Engineer: The binder covers an arginine-rich surface of helices, strands and loops on a flavin reductase like domain-containing protein from Pseudomonadota.

The target sequence is: MSAPAIDRRELRRTLACFPTGVTVVTAVAPNGEYVGLTVNSFNSLSLDPPLVLWSLTSASRSLAAFEQAKHFAVNILADEQVEISRLFSSRATRKFTGLELKPGIGGAPLIAGCAAYIECRIYSRQRGGDHMLFIGEVERHRASSKRPLVFVHGRYVSGPVP

The starting minibinder, 66 residues long, is: PDYLTFDLKDEVYDIVEKYLDENPDKPLDLEDREKLANKIKEKFPGRASDEAFDEYVDYVWIQLLQ

In silico complex, binder last:
């Protein structure tokens, strides 16, 4: 017998107890196309230097685009943006059509109406099991007064006002 | 109810995961997601509200695609 196996279903239940924000990470690929994906794997890492992290499955169709990008933006969703969360957790081909966008650092698109934005250049990447960890150095950030979108127990919850 | 039981969450997760595995080259836009969510609701009638199913399906897609 090898080491004791962790039951994936039980681990998922435990992980779901940890409340997270909901974000859309955006970038622009070298060919000029926008890429974006809803993640709840975002977290802070360091204040000096100012670093944040997020992770992406190595099986993702978006992995190459995010690996080739020099910048990414973390669009921290507001509680009224469940439709944005749903759109960017899909494999739709026209996610950005019809959205109000502003240009971010390096051309990464910023999605209007978010609770906050954190704009990064790539600091490093590391494999972590079946995922790639992306670490970004913060170049610009802004918060709004909006309630953030939260996930806990596999459910959307509205966060508080600042 | 406005929630899914643990066993139902596992069943929904498995259905979405299998669907993605069986459609590796399909773009799977929001219309495709909505059709799958509707099939899930039809498979488990009365087990939770439509909103609870939709919410958990959203969560599963996020987990599987990130």
């Amino acid at each position: 017998m090898s080491a004791p196996a962790i039951d994936r279903r039980e681990l998922r239940r435990t992980l779901a107890c940890f409340p997270t924000g909901v974000t859309v990470v955006t970038a622009v690929a070298p060919n000029g196309e926008y890429v974006g994906l809803t993640v709840n794997s975002f977290n802070s890492l360091s204040l000096d230097p100012p670093l944040v992290l997020w992770s992406l499955t190595s099986a993702s169709r978006s992995l190459a685009a995010f690996e080739q990008a020099k910048h990414f933006a973390v669009n921290i969703l507001a509680d009224e943006q469940v439709e944005i969360s749903r759109l960017f957790s899909s494999r739709a081909t026209r996610k950005f059509t019809g959205l109000e966008l502003k240009p971010g650092i390096g051309g990464a698109p910023l999605i209007a109406g978010c609770a906050a934005y954190i704009e990064c250049r790539i600091y490093s990447r590391q494999r972590g099991g079946d995922h790639m960890l992306f670490i970004g150095e913060v170049e610009r950030h802004r918060a709004s007064s909006k309630r953030p979108l939260v996930f806990v127990h596999g459910r959307y919850v509205s966060g508080p006002v600042p | 109810p406005d929630y899914l039981t643990f066993d139902l969450k596992d069943e929904v997760y498995d259905i979405v995961e299998k669907y993605l595995d069986e459609n590796p080259d399909k773009p799977l836009d929001l219309e495709d997601r909505e059709k799958l969510a509707n099939k899930i609701k039809e498979k488990f009638p009365g087990r939770a509200s439509d909103e609870a199913f939709d919410e958990y399906v959203d969560y599963v897609w996020i987990q599987l695609l990130q």

What is our evidence?

Analyst: Every structure and every effect on binding here is computed rather than measured. Each candidate is built from, and compared with, the working design, meaning the best so far.

Engineer: Is the binder replacement I62F expected to keep, gain or lose binding?

Analyst: It is predicted to lose binding. In helix 3, I62 rests against target T38, V39, S89 and F151. Phenylalanine keeps those neighbours and adds N40, but binder D2, D7 and K9 lose polar contacts. The larger ring may shift how the binder sits. I62 stays.

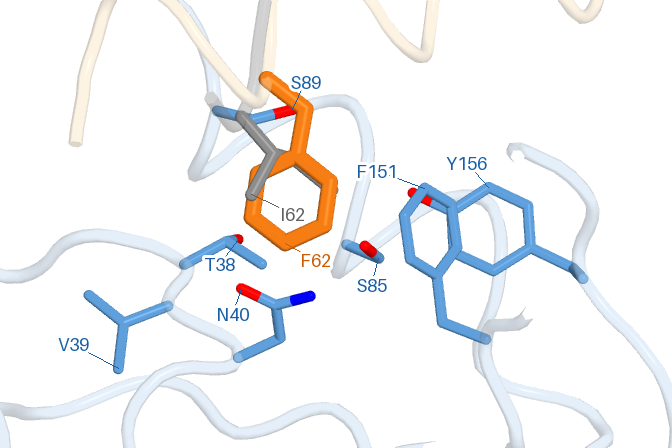
I62F, with the old side chain gray, the new one orange, and target residues including T38, V39, S89 and F151 blue. Dashes in these pictures mark polar contacts in a single prediction; the text follows the consensus of the predictions, so the two can differ.

Engineer: Does F6L reduce the binder's hold?

Analyst: No, the predicted hold is about the same. Either side chain in helix 1 lies against target R13, so an aromatic ring seems unnecessary there. The working design keeps F6.

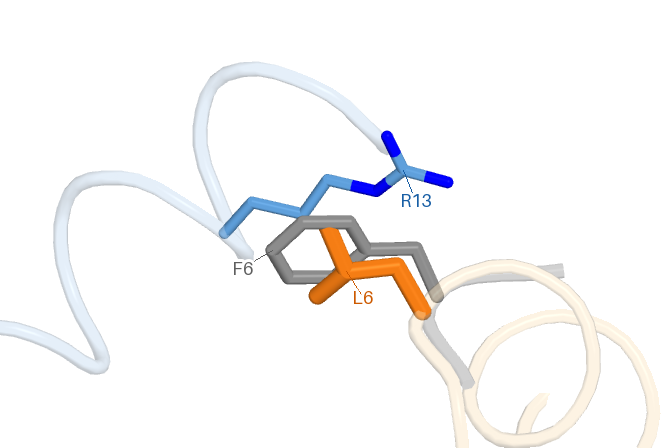
F6L beside target R13.

Engineer: Which way does I62T shift affinity?

Analyst: Predicted affinity drops. Threonine still meets target T38 and F151 but no longer V39 or S89, and binder D10 loses its salt bridge to target R12. Since both a larger and a smaller, more polar residue fare worse, isoleucine probably fits this site well, and it stays.

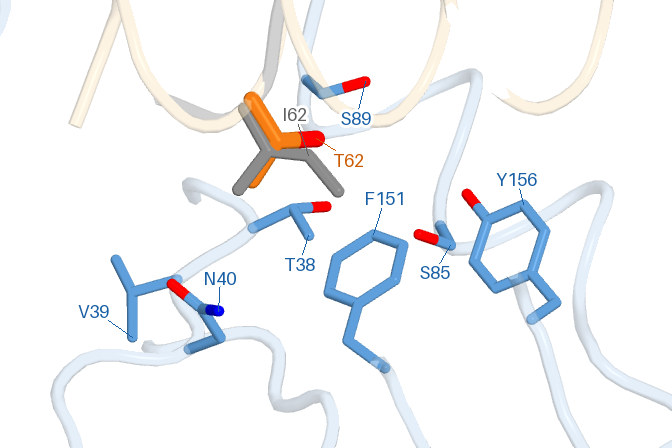
I62T among target T38, V39, S89 and F151.

Engineer: Does L65N improve or worsen binding?

Analyst: It improves predicted binding. Near the end of helix 3, leucine leans on target S90, whereas asparagine hydrogen-bonds to target R91. An amide plausibly suits this polar loop better, even though binder R33 and I62 lose some contact. L65N is carried forward.

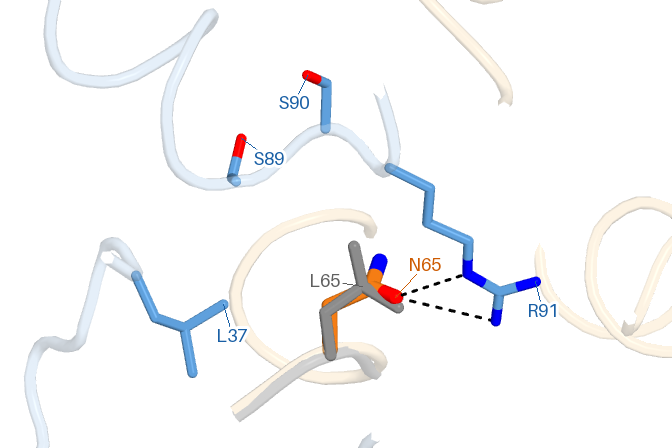
L65N near target S89, S90 and R91.

Engineer: How does E55F+Y56Q alter recognition of the target?

Analyst: Modelled recognition worsens. In helix 3, E55 forms a salt bridge with target R155 and hydrogen-bonds to the backbone of target Y156. Phenylalanine covers more of that patch but can make neither bond. Glutamine also gives up the tyrosine's contact with target G154. Either replacement could be responsible, and neither is kept.

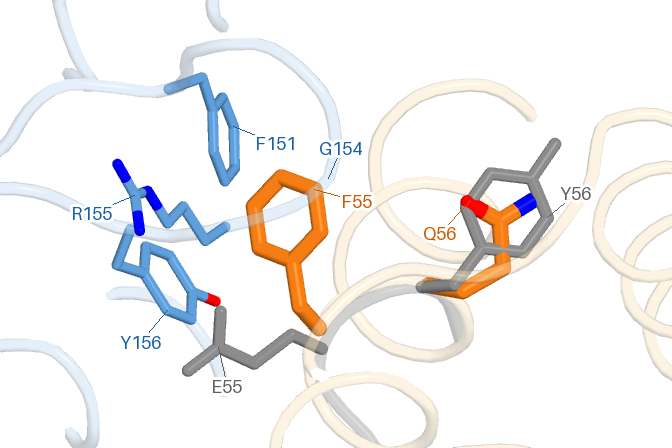
E55F+Y56Q with target F151, G154, R155 and Y156.

Engineer: Is L28E+R33M a poorer binder than the working design?

Analyst: No, it is predicted to be better. In helix 2, R33 hydrogen-bonds to target S89 and the R86 backbone, but brings a positive charge alongside that arginine. Methionine lies against target R86 and S90 without the charge, which may relieve repulsion. Binder N65 also gains a bond to the target S89 backbone. In the loop, L28 has packing and backbone pairing with target R91, while glutamate only grazes R91 and A92. Both replacements go forward, with their separate contributions unknown.

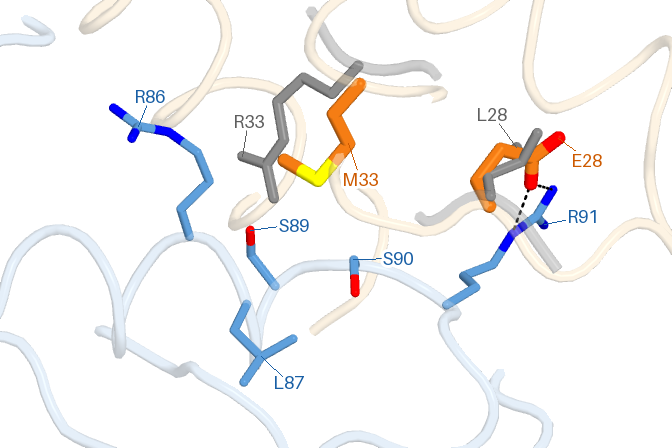
L28E+R33M with target R86, S89, S90 and R91.

Engineer: Should P27D keep, gain or lose binding?

Analyst: It is expected to gain binding. The loop proline hardly reaches target R91, whereas aspartate forms a salt bridge with target R61 and sits against T93. Charge pairing is a likely reason, perhaps helped by new links from the binder's K26 backbone to target R61 and from its E51 to target R155. P27D joins the working design.

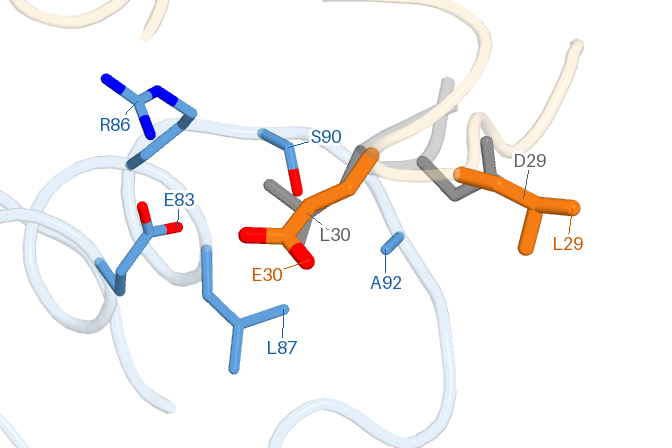
P27D near target R61, R91 and T93.

Engineer: Does P24Q+D58P reduce the hold?

Analyst: Before that, one candidate belongs just ahead of P27D, built on the design that still has P27. It is D29L+L30E, and its predicted hold is reduced.

Engineer: What do its contacts show?

Analyst: L30 in helix 2 nestles against target R86 and L87. Glutamate loses that packing and approaches target E83, where like charges probably repel. Loop position 29 goes from brushing target A92 to no lasting contact. Neither replacement is kept.

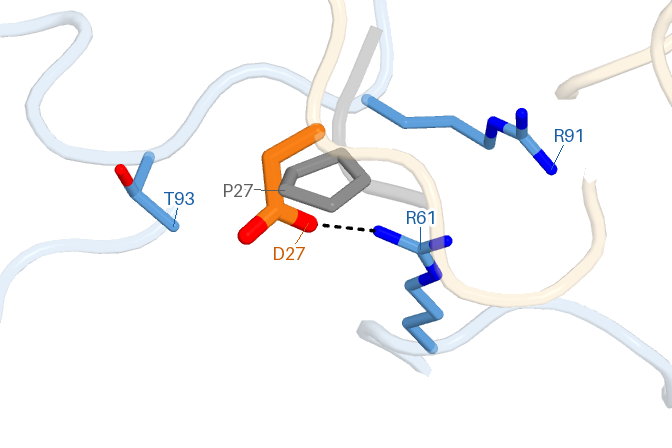
P27D near target R61, R91 and T93.

Engineer: And which way does P24Q+D58P shift affinity?

Analyst: Predicted affinity falls steeply. Loop residue 24 bonds to target R61 through its backbone either way. In helix 3, however, D58 makes a salt bridge with target R86 and a hydrogen bond with Y156, and proline retains only packing against R86. Proline also tends to distort helices, so it is the likelier cause. The pair is dropped.

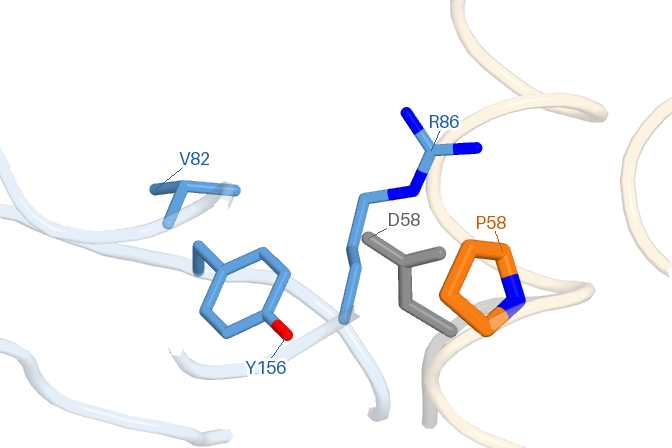
D58P beside target V82, R86 and Y156.

Engineer: Does E28L+E55D improve or worsen binding?

Analyst: It improves computed binding. In the working design, E28 now has a salt bridge to target R91 and backbone pairing with A92. Restoring leucine sacrifices the bridge but pairs the backbone with both residues. D55 keeps glutamate's interactions with target R155 and Y156 on a shorter side chain. Binder A52 now touches target R155, and binder W61 meets target S89 and S90, so helix 3 may sit closer. Both replacements are kept, and neither can take sole credit.

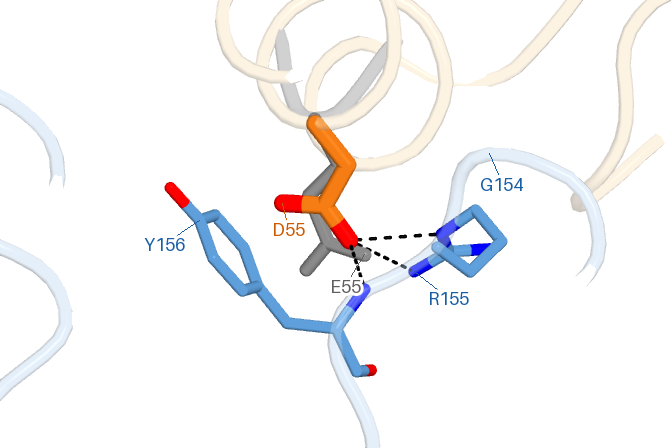
E55D with target G154, R155 and Y156.

Engineer: How does L28D+Q66I alter recognition?

Analyst: Predicted recognition becomes far worse. The binder's terminal Q66 hydrogen-bonds with target N40, S41, T57 and H131, partly through its own backbone. Isoleucine merely rests against target L37 and V39. D28 keeps backbone pairing with target R91 and adds bonds to T93, but loses leucine's packing against R91. Losing the terminal network probably matters, though the pair does not isolate it. Neither is kept.

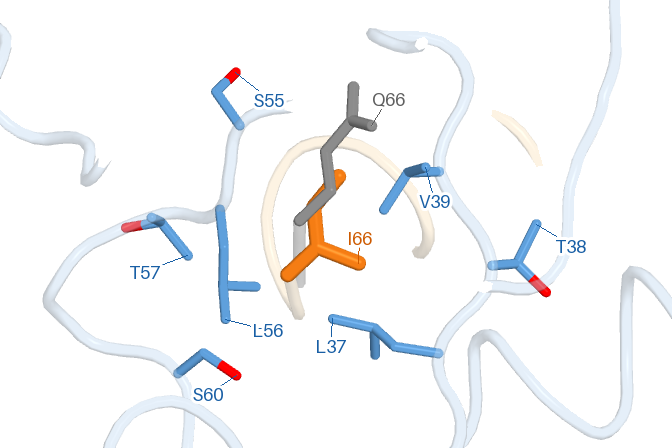
Q66I among target L37, V39 and T57.

Engineer: Is D2Y+Y13E a poorer binder than the working design?

Analyst: Yes, it is predicted to be poorer. Binder position 2 keeps its backbone bond to target R155. In helix 1, glutamate trades tyrosine's packing against target R12 for salt bridges to target R9 and R12. That looks favorable, but binder D7 loses its bridge to target R13, and binder K9 its bond to target H153. These mixed changes do not clearly explain the result. The working design stands.

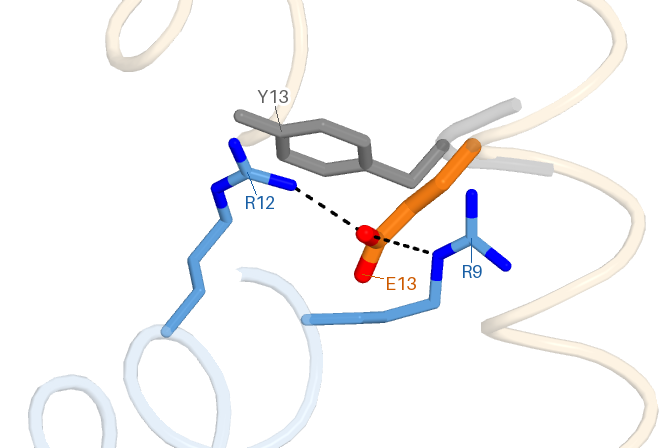
Y13E beside target R9 and R12.

Engineer: Is D58P+L64D expected to keep, gain or lose binding?

Analyst: It is expected to lose a great deal. In helix 3, position 64 goes from skimming target T57 to a salt bridge with R91, while binder N65 loses its hydrogen bond to that arginine. Proline again removes the polar bonds to target R86 and Y156. The repeated large loss points toward D58P, although it never appears alone. Both are discarded.

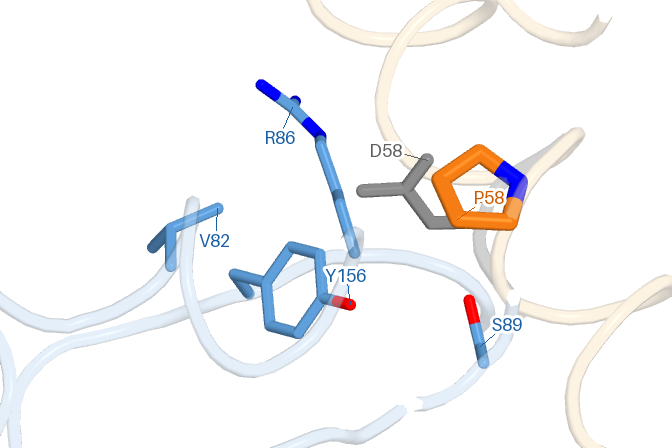
D58P with target V82, R86, S89 and Y156.

Engineer: Does L30W+W61S reduce the hold?

Analyst: Yes, the modelled hold weakens. Tryptophan at 30 meets target R86 and L87 as leucine does, but binder M33 loses contact with target R86 and S90. In helix 3, serine scarcely reaches target S89, where W61 covers S89 and S90. Added bulk at one site or missing bulk at the other could explain it. Neither goes forward.

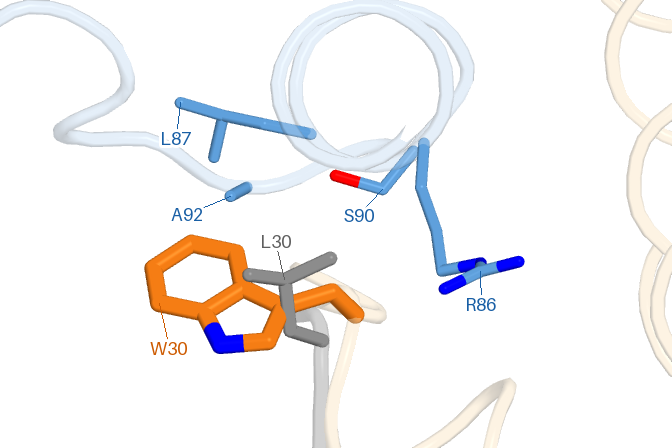
L30W near target R86, L87, S90 and A92.

Engineer: Which way does N23K+D29K shift affinity?

Analyst: Neither way; predicted affinity is about unchanged. Both loop positions remain at the fringe, with 23 near target R91 and 29 near target A92. Binder D27 loses its bridge to target R61 but gains a bond to the T93 backbone, which may compensate. The working design stays as it is.

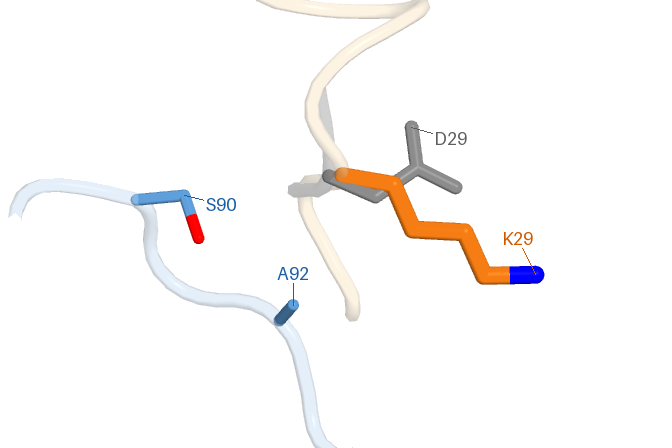
D29K near target S90 and A92.

Engineer: Does D27H+Q66V improve or worsen binding?

Analyst: It greatly worsens predicted binding. Histidine stays against target T93 but lacks the salt bridge to R61. Valine touches target R91 and loses the whole hydrogen-bond network of Q66, echoing Q66I. Both losses may contribute, and neither replacement is kept.

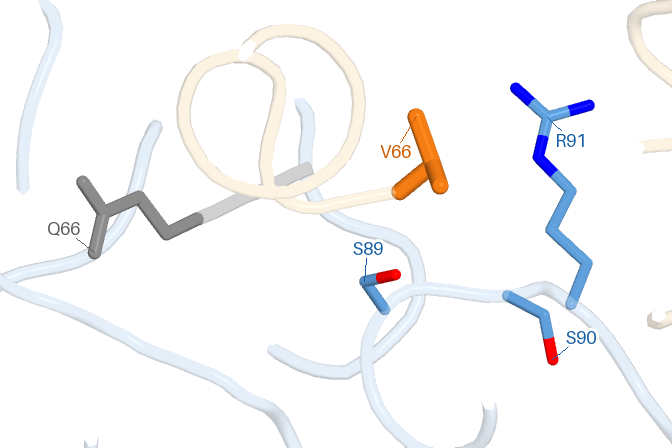
Q66V, with the old binder laid onto the new pose, near target S89, S90 and R91.

Engineer: Which design is best overall?

Analyst: The one carrying P27D+R33M+E55D+L65N, with position 28 back to leucine. It is predicted to bind far better than the start, with a confidently modelled interface.

Its sequence is: PDYLTFDLKDEVYDIVEKYLDENPDKDLDLEDMEKLANKIKEKFPGRASDEAFDDYVDYVWIQLNQ

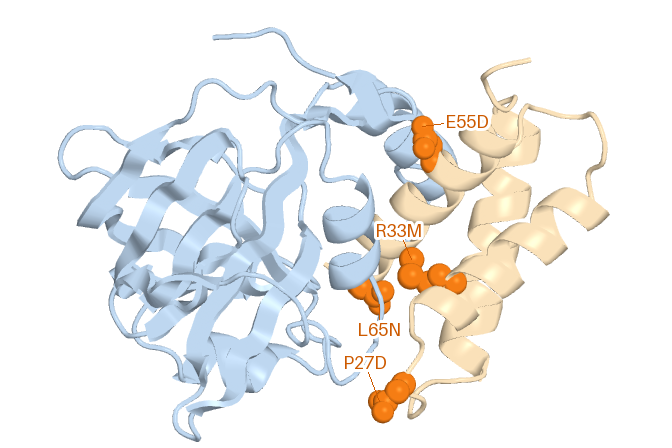
The whole final complex, with the target pale blue, the binder pale orange, and side chains that differ from the start as orange spheres.

Engineer: What does this target want from a binder?

Analyst: The predictions favor acidic binder residues placed to meet target arginines: D27 at R61, D55 at R155, D58 at R86, and the helix 1 aspartates at R9 and R13. They favor amides at the binder's end, with N65 by target S89 and R91, and Q66 by target N40 and S41. Packing comes from binder L28, L30, M33 and W61 along the target stretch from R86 to R91, and from a medium-sized hydrophobic residue at 62 against target T38 and F151.

Although much of the evidence comes from paired replacements, the predictions argue against proline at binder position 58, hydrophobic residues at 66, an acid at 30, a positive charge at 33, and giving up the aromatic rings at 56 and 61. An added salt bridge is no guarantee of improvement when existing contacts are lost with it.